# Designing a minibinder against a Morganellaceae prophage protein

A methionine, with its long, flexible, sulfur-bearing side chain, stands out among the leucines, valines and alanines of this largely helical site. The target is a prophage protein from Morganellaceae, possibly a single domain of it, and the binder has 77 residues and three helices.

Target sequence: MTNTIHKNAVISATGEKQLLRVAQMTAFLAELLNNSEGKPISSEGMAVVMECLSEQVELIIEESSLMNRDIK

Starting binder: NKKEKEEKKKEKEVLRLLRRLKRRIKEFKKVDFSDKEAILEAILAIFSTIIAILEVASGDAGEVKKLRDEVVEFFSQ

All structures here are computed, and every statement about binding rests on a prediction of the interface, with nothing measured. Each step makes three replacements in the current lead, initially the starting binder, and is compared with it. Replaced residues are always the binder's.

Step 1. Changing asparagine 1 to serine, isoleucine 25 to leucine and lysine 29 to valine is predicted to boost binding. In helix 1, Leu25 keeps the contacts with target Met50, Leu53 and Ser54 and adds Val22. Val29 gives up a salt bridge to target Glu51 but still rests against Ala47 and Met50, while position 1 makes no steady contact. Closer nonpolar packing may explain the gain. All three replacements enter the current lead.

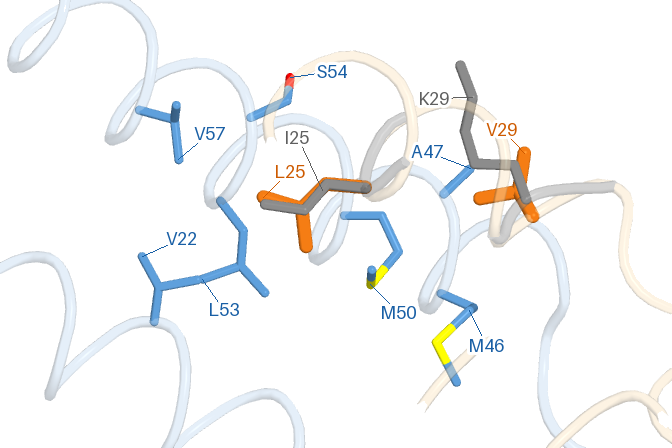
Isoleucine 25 to leucine and lysine 29 to valine near target Val22, Ala47 and Met50, with old side chains gray, new ones orange and target residues blue. The close-ups each come from a single predicted structure, whose polar contacts are dashed; the text counts only contacts that most of the models share.

Step 2. Isoleucine 43 to valine, isoleucine 46 to threonine and phenylalanine 75 to tyrosine leave predicted binding about the same. In helix 2, Val43 retains target Thr26 and Ala30, but Thr46 only grazes Thr26. Tyr75 in helix 3 adds a hydrogen bond to the target's Ala30 backbone, possibly offsetting lost packing. None is kept.

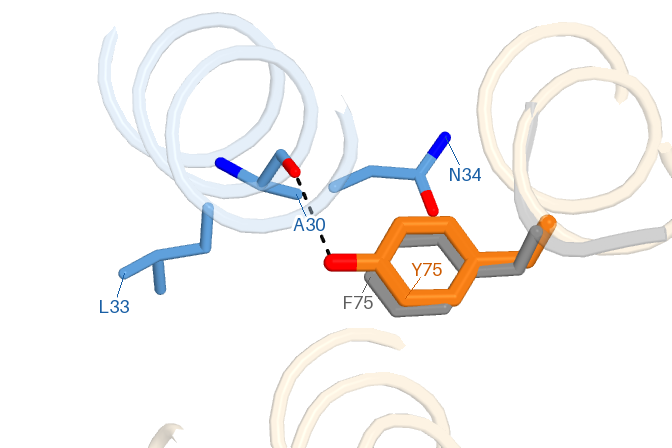
Phenylalanine 75 to tyrosine beside target Ala30, Leu33 and Asn34.

Step 3. Together, leucine 25 to threonine, phenylalanine 47 to isoleucine and isoleucine 53 to tyrosine are predicted to destabilize the complex greatly. Thr25 retains only target Ser54, losing Val22, Met50 and Leu53. In helix 2, Ile47 loses target Ala23 and Tyr53 gains Ile11. A short, polar threonine probably serves the hydrophobic patch poorly.

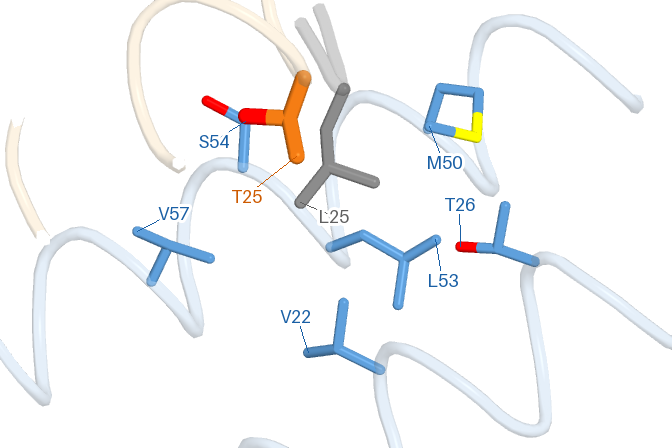
Leucine 25 to threonine among target Val22, Met50, Leu53 and Ser54.

Step 4. With leucine 18 to lysine, phenylalanine 33 to methionine and phenylalanine 74 to valine, predicted binding diminishes sharply. Lys18 loses target Ile60 and brings a charge beside Ile61. Met33, in the loop after helix 1, loses target Met46, and Val74 no longer reaches Glu31. Each loss could contribute.

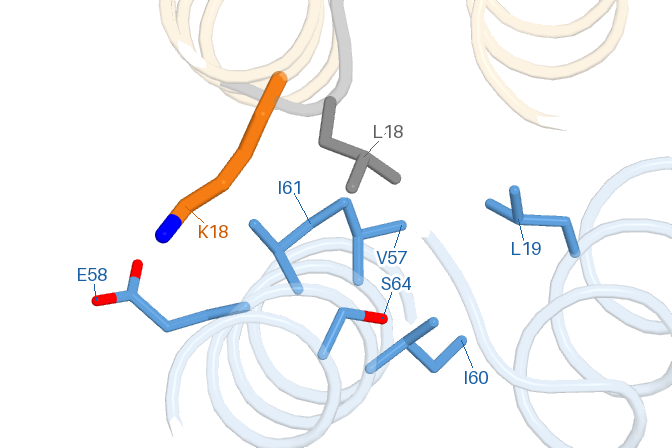
Leucine 18 to lysine near target Val57, Ile60 and Ile61.

Step 5. The combination of glutamate 11 to leucine, phenylalanine 47 to leucine and phenylalanine 74 to methionine is predicted to stabilize the complex. Leu11 adds target Ile71 to its contacts with Val10 and Asn68. Leu47 keeps target Ala23 and trades Ala27 for Thr26, while Met74 lies against Glu31 and Asn34, without the former backbone hydrogen bond. Binder Ile50 and Leu67 also gain packing, so slimmer side chains may let the helices settle better. All three join the current lead, with no way to divide the credit.

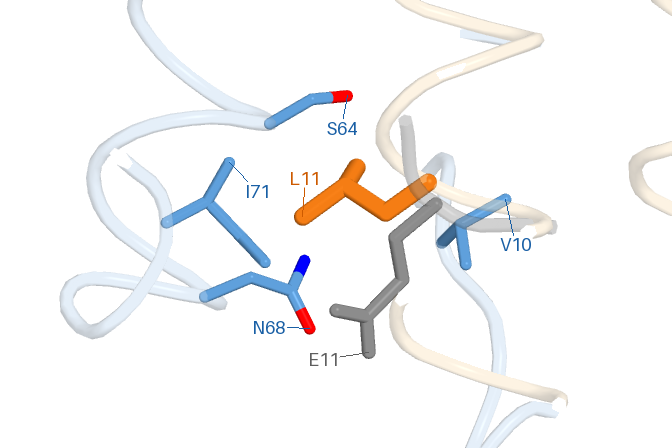
Glutamate 11 to leucine near target Val10, Asn68 and Ile71.

Step 6. Replacing phenylalanine 28 with methionine, isoleucine 43 with tyrosine and valine 64 with tyrosine is predicted to diminish binding greatly. Met28 loses target Leu33 and Met46. Both tyrosines gain contacts, with Tyr64 hydrogen bonding to the target backbone at Glu16 and Leu20, yet binder Leu25 comes away from Met50. The added bulk may disturb the fit.

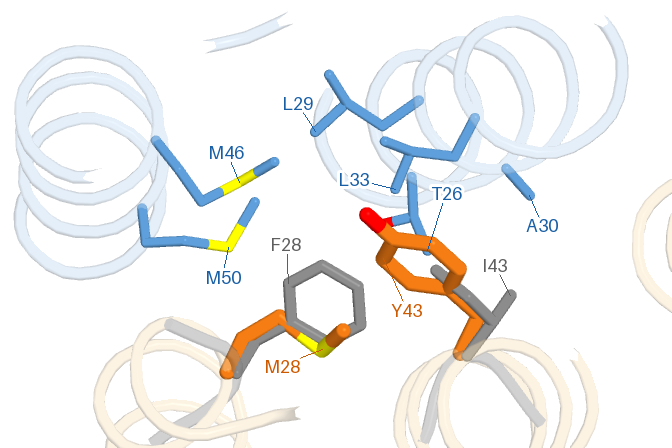
Isoleucine 43 to tyrosine and phenylalanine 28 to methionine around target Thr26, Leu33 and Met50.

Step 7. Lysine 26 to proline, phenylalanine 28 to tyrosine and leucine 47 to proline are predicted to destabilize the complex. Pro26 still meets target Ser54, but Tyr28 has no steady contact and Pro47 only brushes Thr26. Binder Leu25 loses target Val22 and Met50, and Lys22 loses its salt bridge. Both prolines fall within helices and probably distort them.

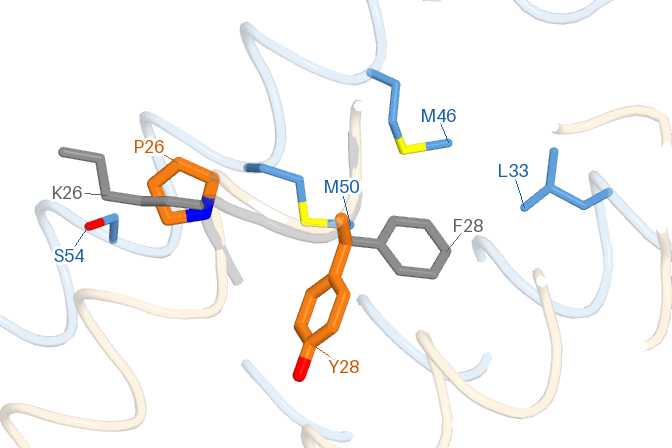
Lysine 26 to proline and phenylalanine 28 to tyrosine near target Leu33, Met50 and Ser54.

Step 8. Valine 14 to alanine, isoleucine 39 to valine and alanine 57 to threonine make little difference to predicted stability. Ala14 largely withdraws from target Val10 and Ile11, while Thr57 in helix 2 now covers both and may compensate. Val39 preserves the contact with target Leu33. The current lead stands.

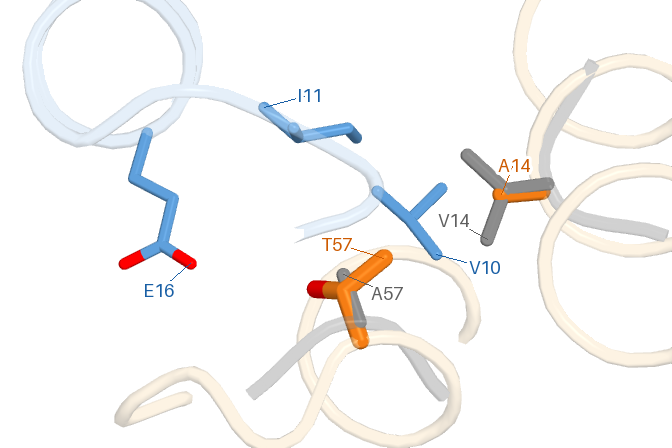
Alanine 57 to threonine and valine 14 to alanine beside target Val10 and Ile11.

Step 9. After leucine 11 to isoleucine, lysine 36 to arginine and glutamate 63 to serine, predicted binding is essentially unchanged. Ile11 has the same partners as leucine, and Arg36 retains a hydrogen bond to target Asn34. Ser63 scarcely reaches target Leu20, suggesting that this contact is dispensable. These are not carried forward.

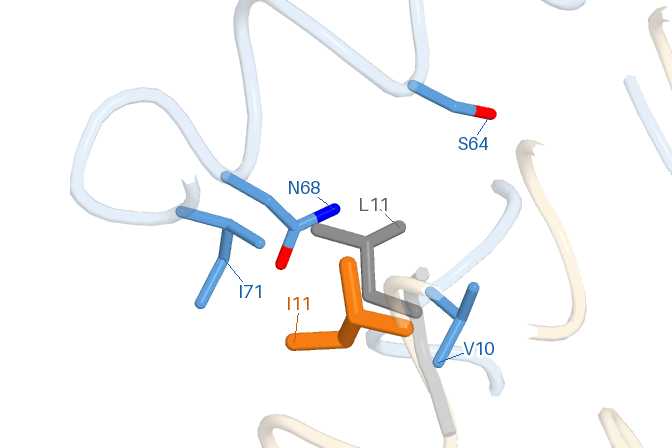
Leucine 11 to isoleucine near target Val10, Asn68 and Ile71.

Step 10. Changing phenylalanine 33 to valine, isoleucine 43 to tyrosine and isoleucine 46 to asparagine is predicted to diminish binding. Val33 loses target Leu33 and Met46, and Asn46 leaves Thr26. Tyr43 reaches target Met50, while binder Leu25 loses it, as in step 6. The large ring may be crowding out helix 1.

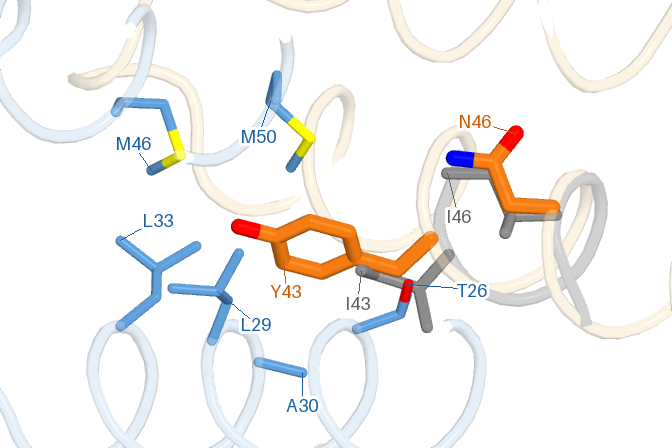
Isoleucine 43 to tyrosine and isoleucine 46 to asparagine near target Thr26, Ala30 and Met50.

Step 11. Arginine 19 to histidine, leucine 21 to lysine and phenylalanine 75 to alanine are predicted to destabilize the complex severely. The variant cannot be placed reliably, so its contacts are unknown. In the current lead, Arg19 is peripheral, Leu21 meets target Val57, and Phe75 covers Ala30 and Asn34. Losing the two hydrophobic side chains is a plausible cause.

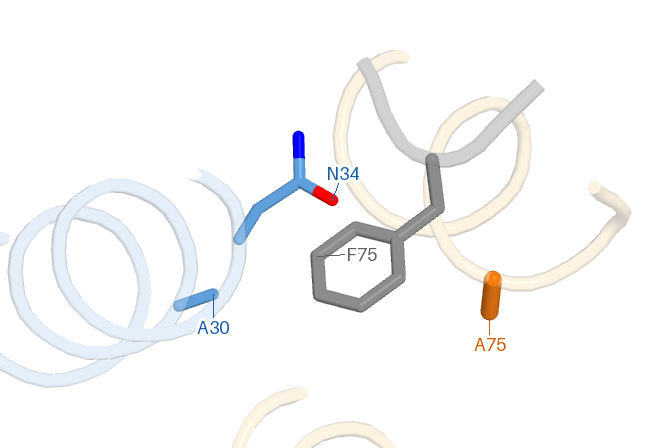
Phenylalanine 75 to alanine, overlaid on the earlier pose beside target Ala30 and Asn34.

Step 12. With leucine 21 to lysine, valine 64 to alanine and methionine 74 to alanine, predicted binding drops steeply. Again no dependable pose emerges. Lysine puts a charge where leucine met target Val57, and the alanines shorten helix 3 side chains that reached Ala23, Glu31 and Asn34. The shared lysine is suspect, though not tested alone.

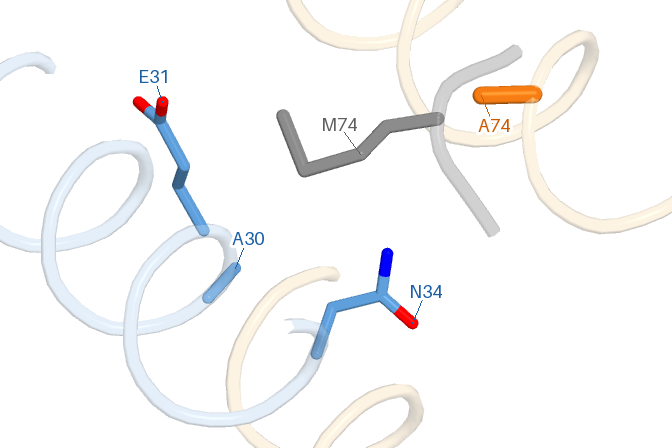
Methionine 74 to alanine, superimposed on the earlier pose near target Glu31 and Asn34.

Step 13. Lysine 10 to tryptophan, lysine 12 to leucine and phenylalanine 33 to valine are predicted to diminish binding greatly. How this variant sits is uncertain. Lys10 had contacted target Val10, Lys12 had grazed Ile71, and Phe33 had covered Leu33 and Met46. Losing that ring may matter, but the old contacts do not establish the cause.

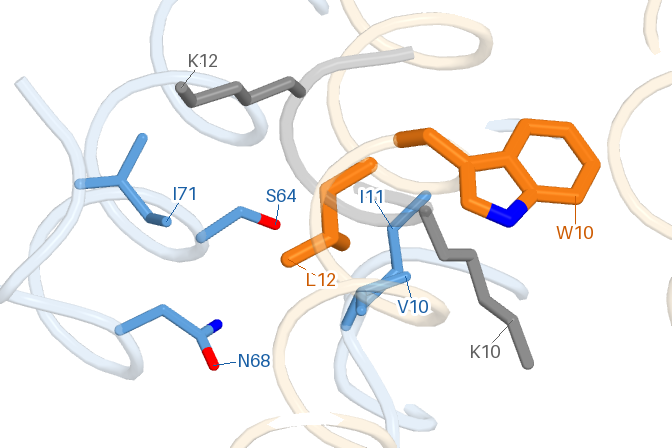
Lysine 10 to tryptophan and lysine 12 to leucine, laid on the earlier pose near target Val10 and Ile71.

Step 14. Under leucine 11 to alanine, isoleucine 39 to valine and serine 58 to aspartate, predicted stability holds roughly level. Ala11 keeps only target Asn68, Val39 still meets Leu33, and Asp58 has no steady partner. Position 11 apparently needs little bulk, which casts doubt on leucine's packing as the source of the gain in step 5. The current lead is retained.

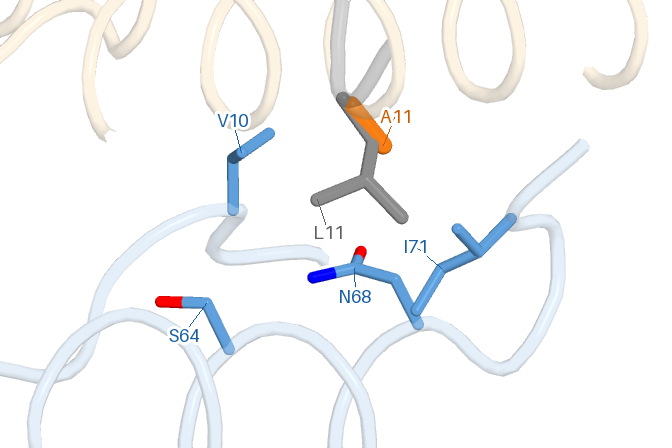
Leucine 11 to alanine near target Val10, Asn68 and Ile71.

Step 15. The set of glutamate 7 to isoleucine, lysine 10 to tyrosine and glutamate 63 to tyrosine is predicted to destabilize the complex greatly. No trustworthy pose results, and the modest earlier contacts with target Asn8, Val10 and Leu20 do not explain why. As in step 13, position 10 carries an aromatic ring, which may fit poorly.

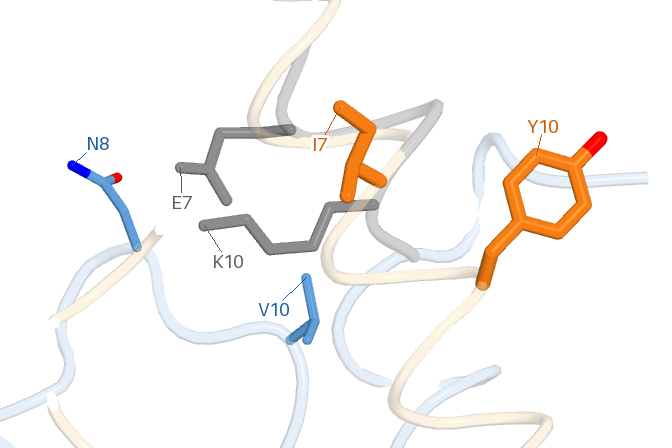
Lysine 10 to tyrosine and glutamate 7 to isoleucine, overlaid on the earlier pose by target Asn8 and Val10.

Step 16. Leucine 11 to tryptophan, arginine 19 to leucine and lysine 22 to glutamine have no clear effect on predicted binding. Trp11 trades target Ile71 for Ser64 and Ser65, and Leu19 remains peripheral. Gln22 exchanges the salt bridge to target Glu58 for hydrogen bonds to Glu58 and the Ser54 backbone, so a neutral polar group seems adequate. None is adopted.

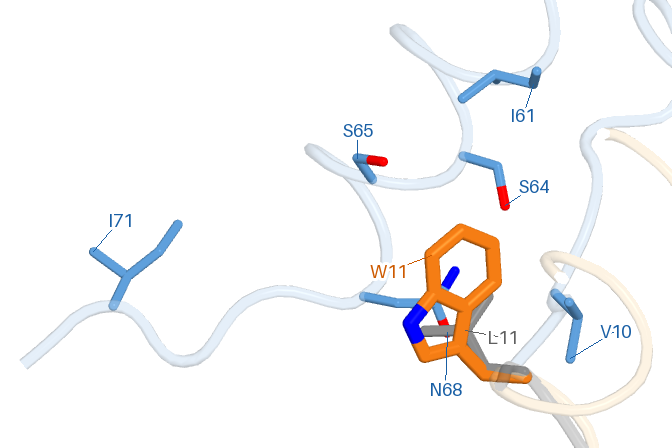
Leucine 11 to tryptophan among target Val10, Ser64, Ser65 and Asn68.

Step 17. Together, leucine 15 to isoleucine, leucine 21 to valine and serine 58 to leucine are predicted to diminish binding sharply. The variant has no reliable placement. The original leucines met target Ile61 and Val57, while Ser58 only skimmed Glu16. Side chains branched at the beta carbon favor helices less than leucine does, which might unsettle helix 1.

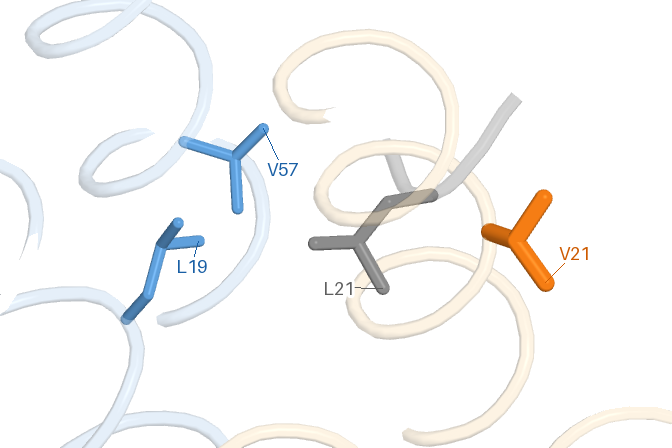
Leucine 21 to valine, superimposed on the earlier pose near target Leu19 and Val57.

Step 18. Changing leucine 21 to alanine, lysine 22 to glycine and lysine 36 to tyrosine is predicted to destabilize the complex greatly. Ala21 loses target Val57, Gly22 cannot bridge to Glu58, and Tyr36 swaps hydrogen bonds with Asn34 for packing against Leu33. Binder Leu15, Leu18 and Leu25 also shed contacts, consistent with a loosened helix 1.

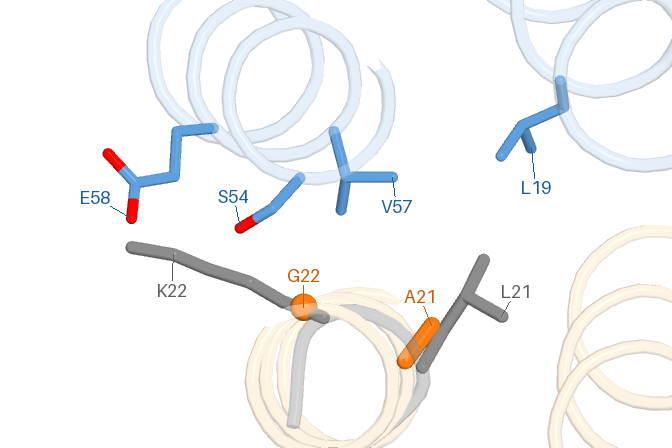
Lysine 22 to glycine and leucine 21 to alanine near target Ser54, Val57 and Glu58.

Step 19. With glutamate 7 to alanine, lysine 36 to leucine and glutamate 63 to leucine, predicted binding diminishes. Ala7 settles against target Val10, and Leu63 leaves Leu20. Leu36 touches target Leu33 but cannot supply lysine's hydrogen bonds to Asn34. That loss is a likely contributor, since the arginine in step 9 kept one and was tolerated.

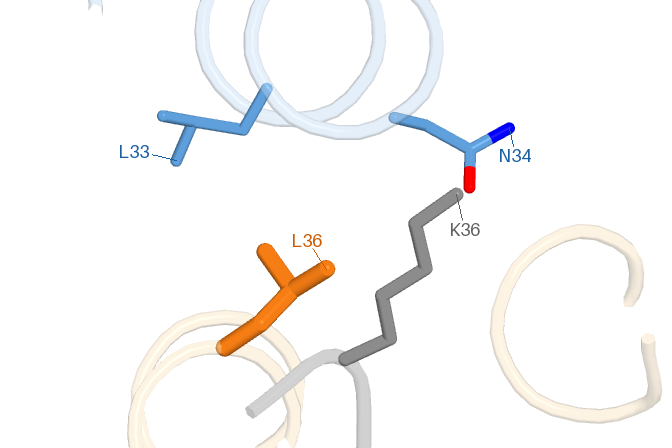
Lysine 36 to leucine beside target Leu33 and Asn34.

The best design is the one from step 5, carrying Ser1, Leu11, Leu25, Val29, Leu47 and Met74. It is predicted to bind better than the starting binder, with a confidently modelled interface.

Final binder: SKKEKEEKKKLKEVLRLLRRLKRRLKEFVKVDFSDKEAILEAILAILSTIIAILEVASGDAGEVKKLRDEVVEMFSQ

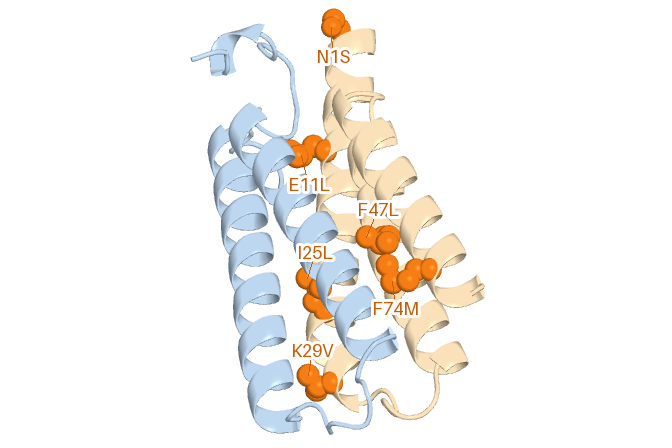
The final complex, with the target pale blue, the binder pale orange and side chains that differ from the start as orange spheres.

The predictions favor a broad hydrophobic face with a few polar anchors, although no replacement was tested alone. In helix 1, binder Leu18, Leu21 and Leu25 cover the target surface from Ile61 through Val57 to Met50, while Phe28, Val29 and the loop's Phe33 gather around target Leu33, Met46 and Met50. Every variant that replaces Leu21, Phe28 or Phe33 fares worse. Against target Ala23, Thr26 and Ala30, the favored binder residues are aliphatic: isoleucine or valine at 43, leucine at 47 and valine at 64. Near target Asn34, the predictions favor methionine at 74, an aromatic ring at 75 and a hydrogen bond donor, lysine or arginine, at 36. Lysine or glutamine at 22 suits target Glu58, and position 11 accepts many sizes. They disfavor charged or shortened side chains on the hydrophobic face, proline or glycine within helices, and aromatic rings at 10, 43 and 64, even where a ring adds contacts.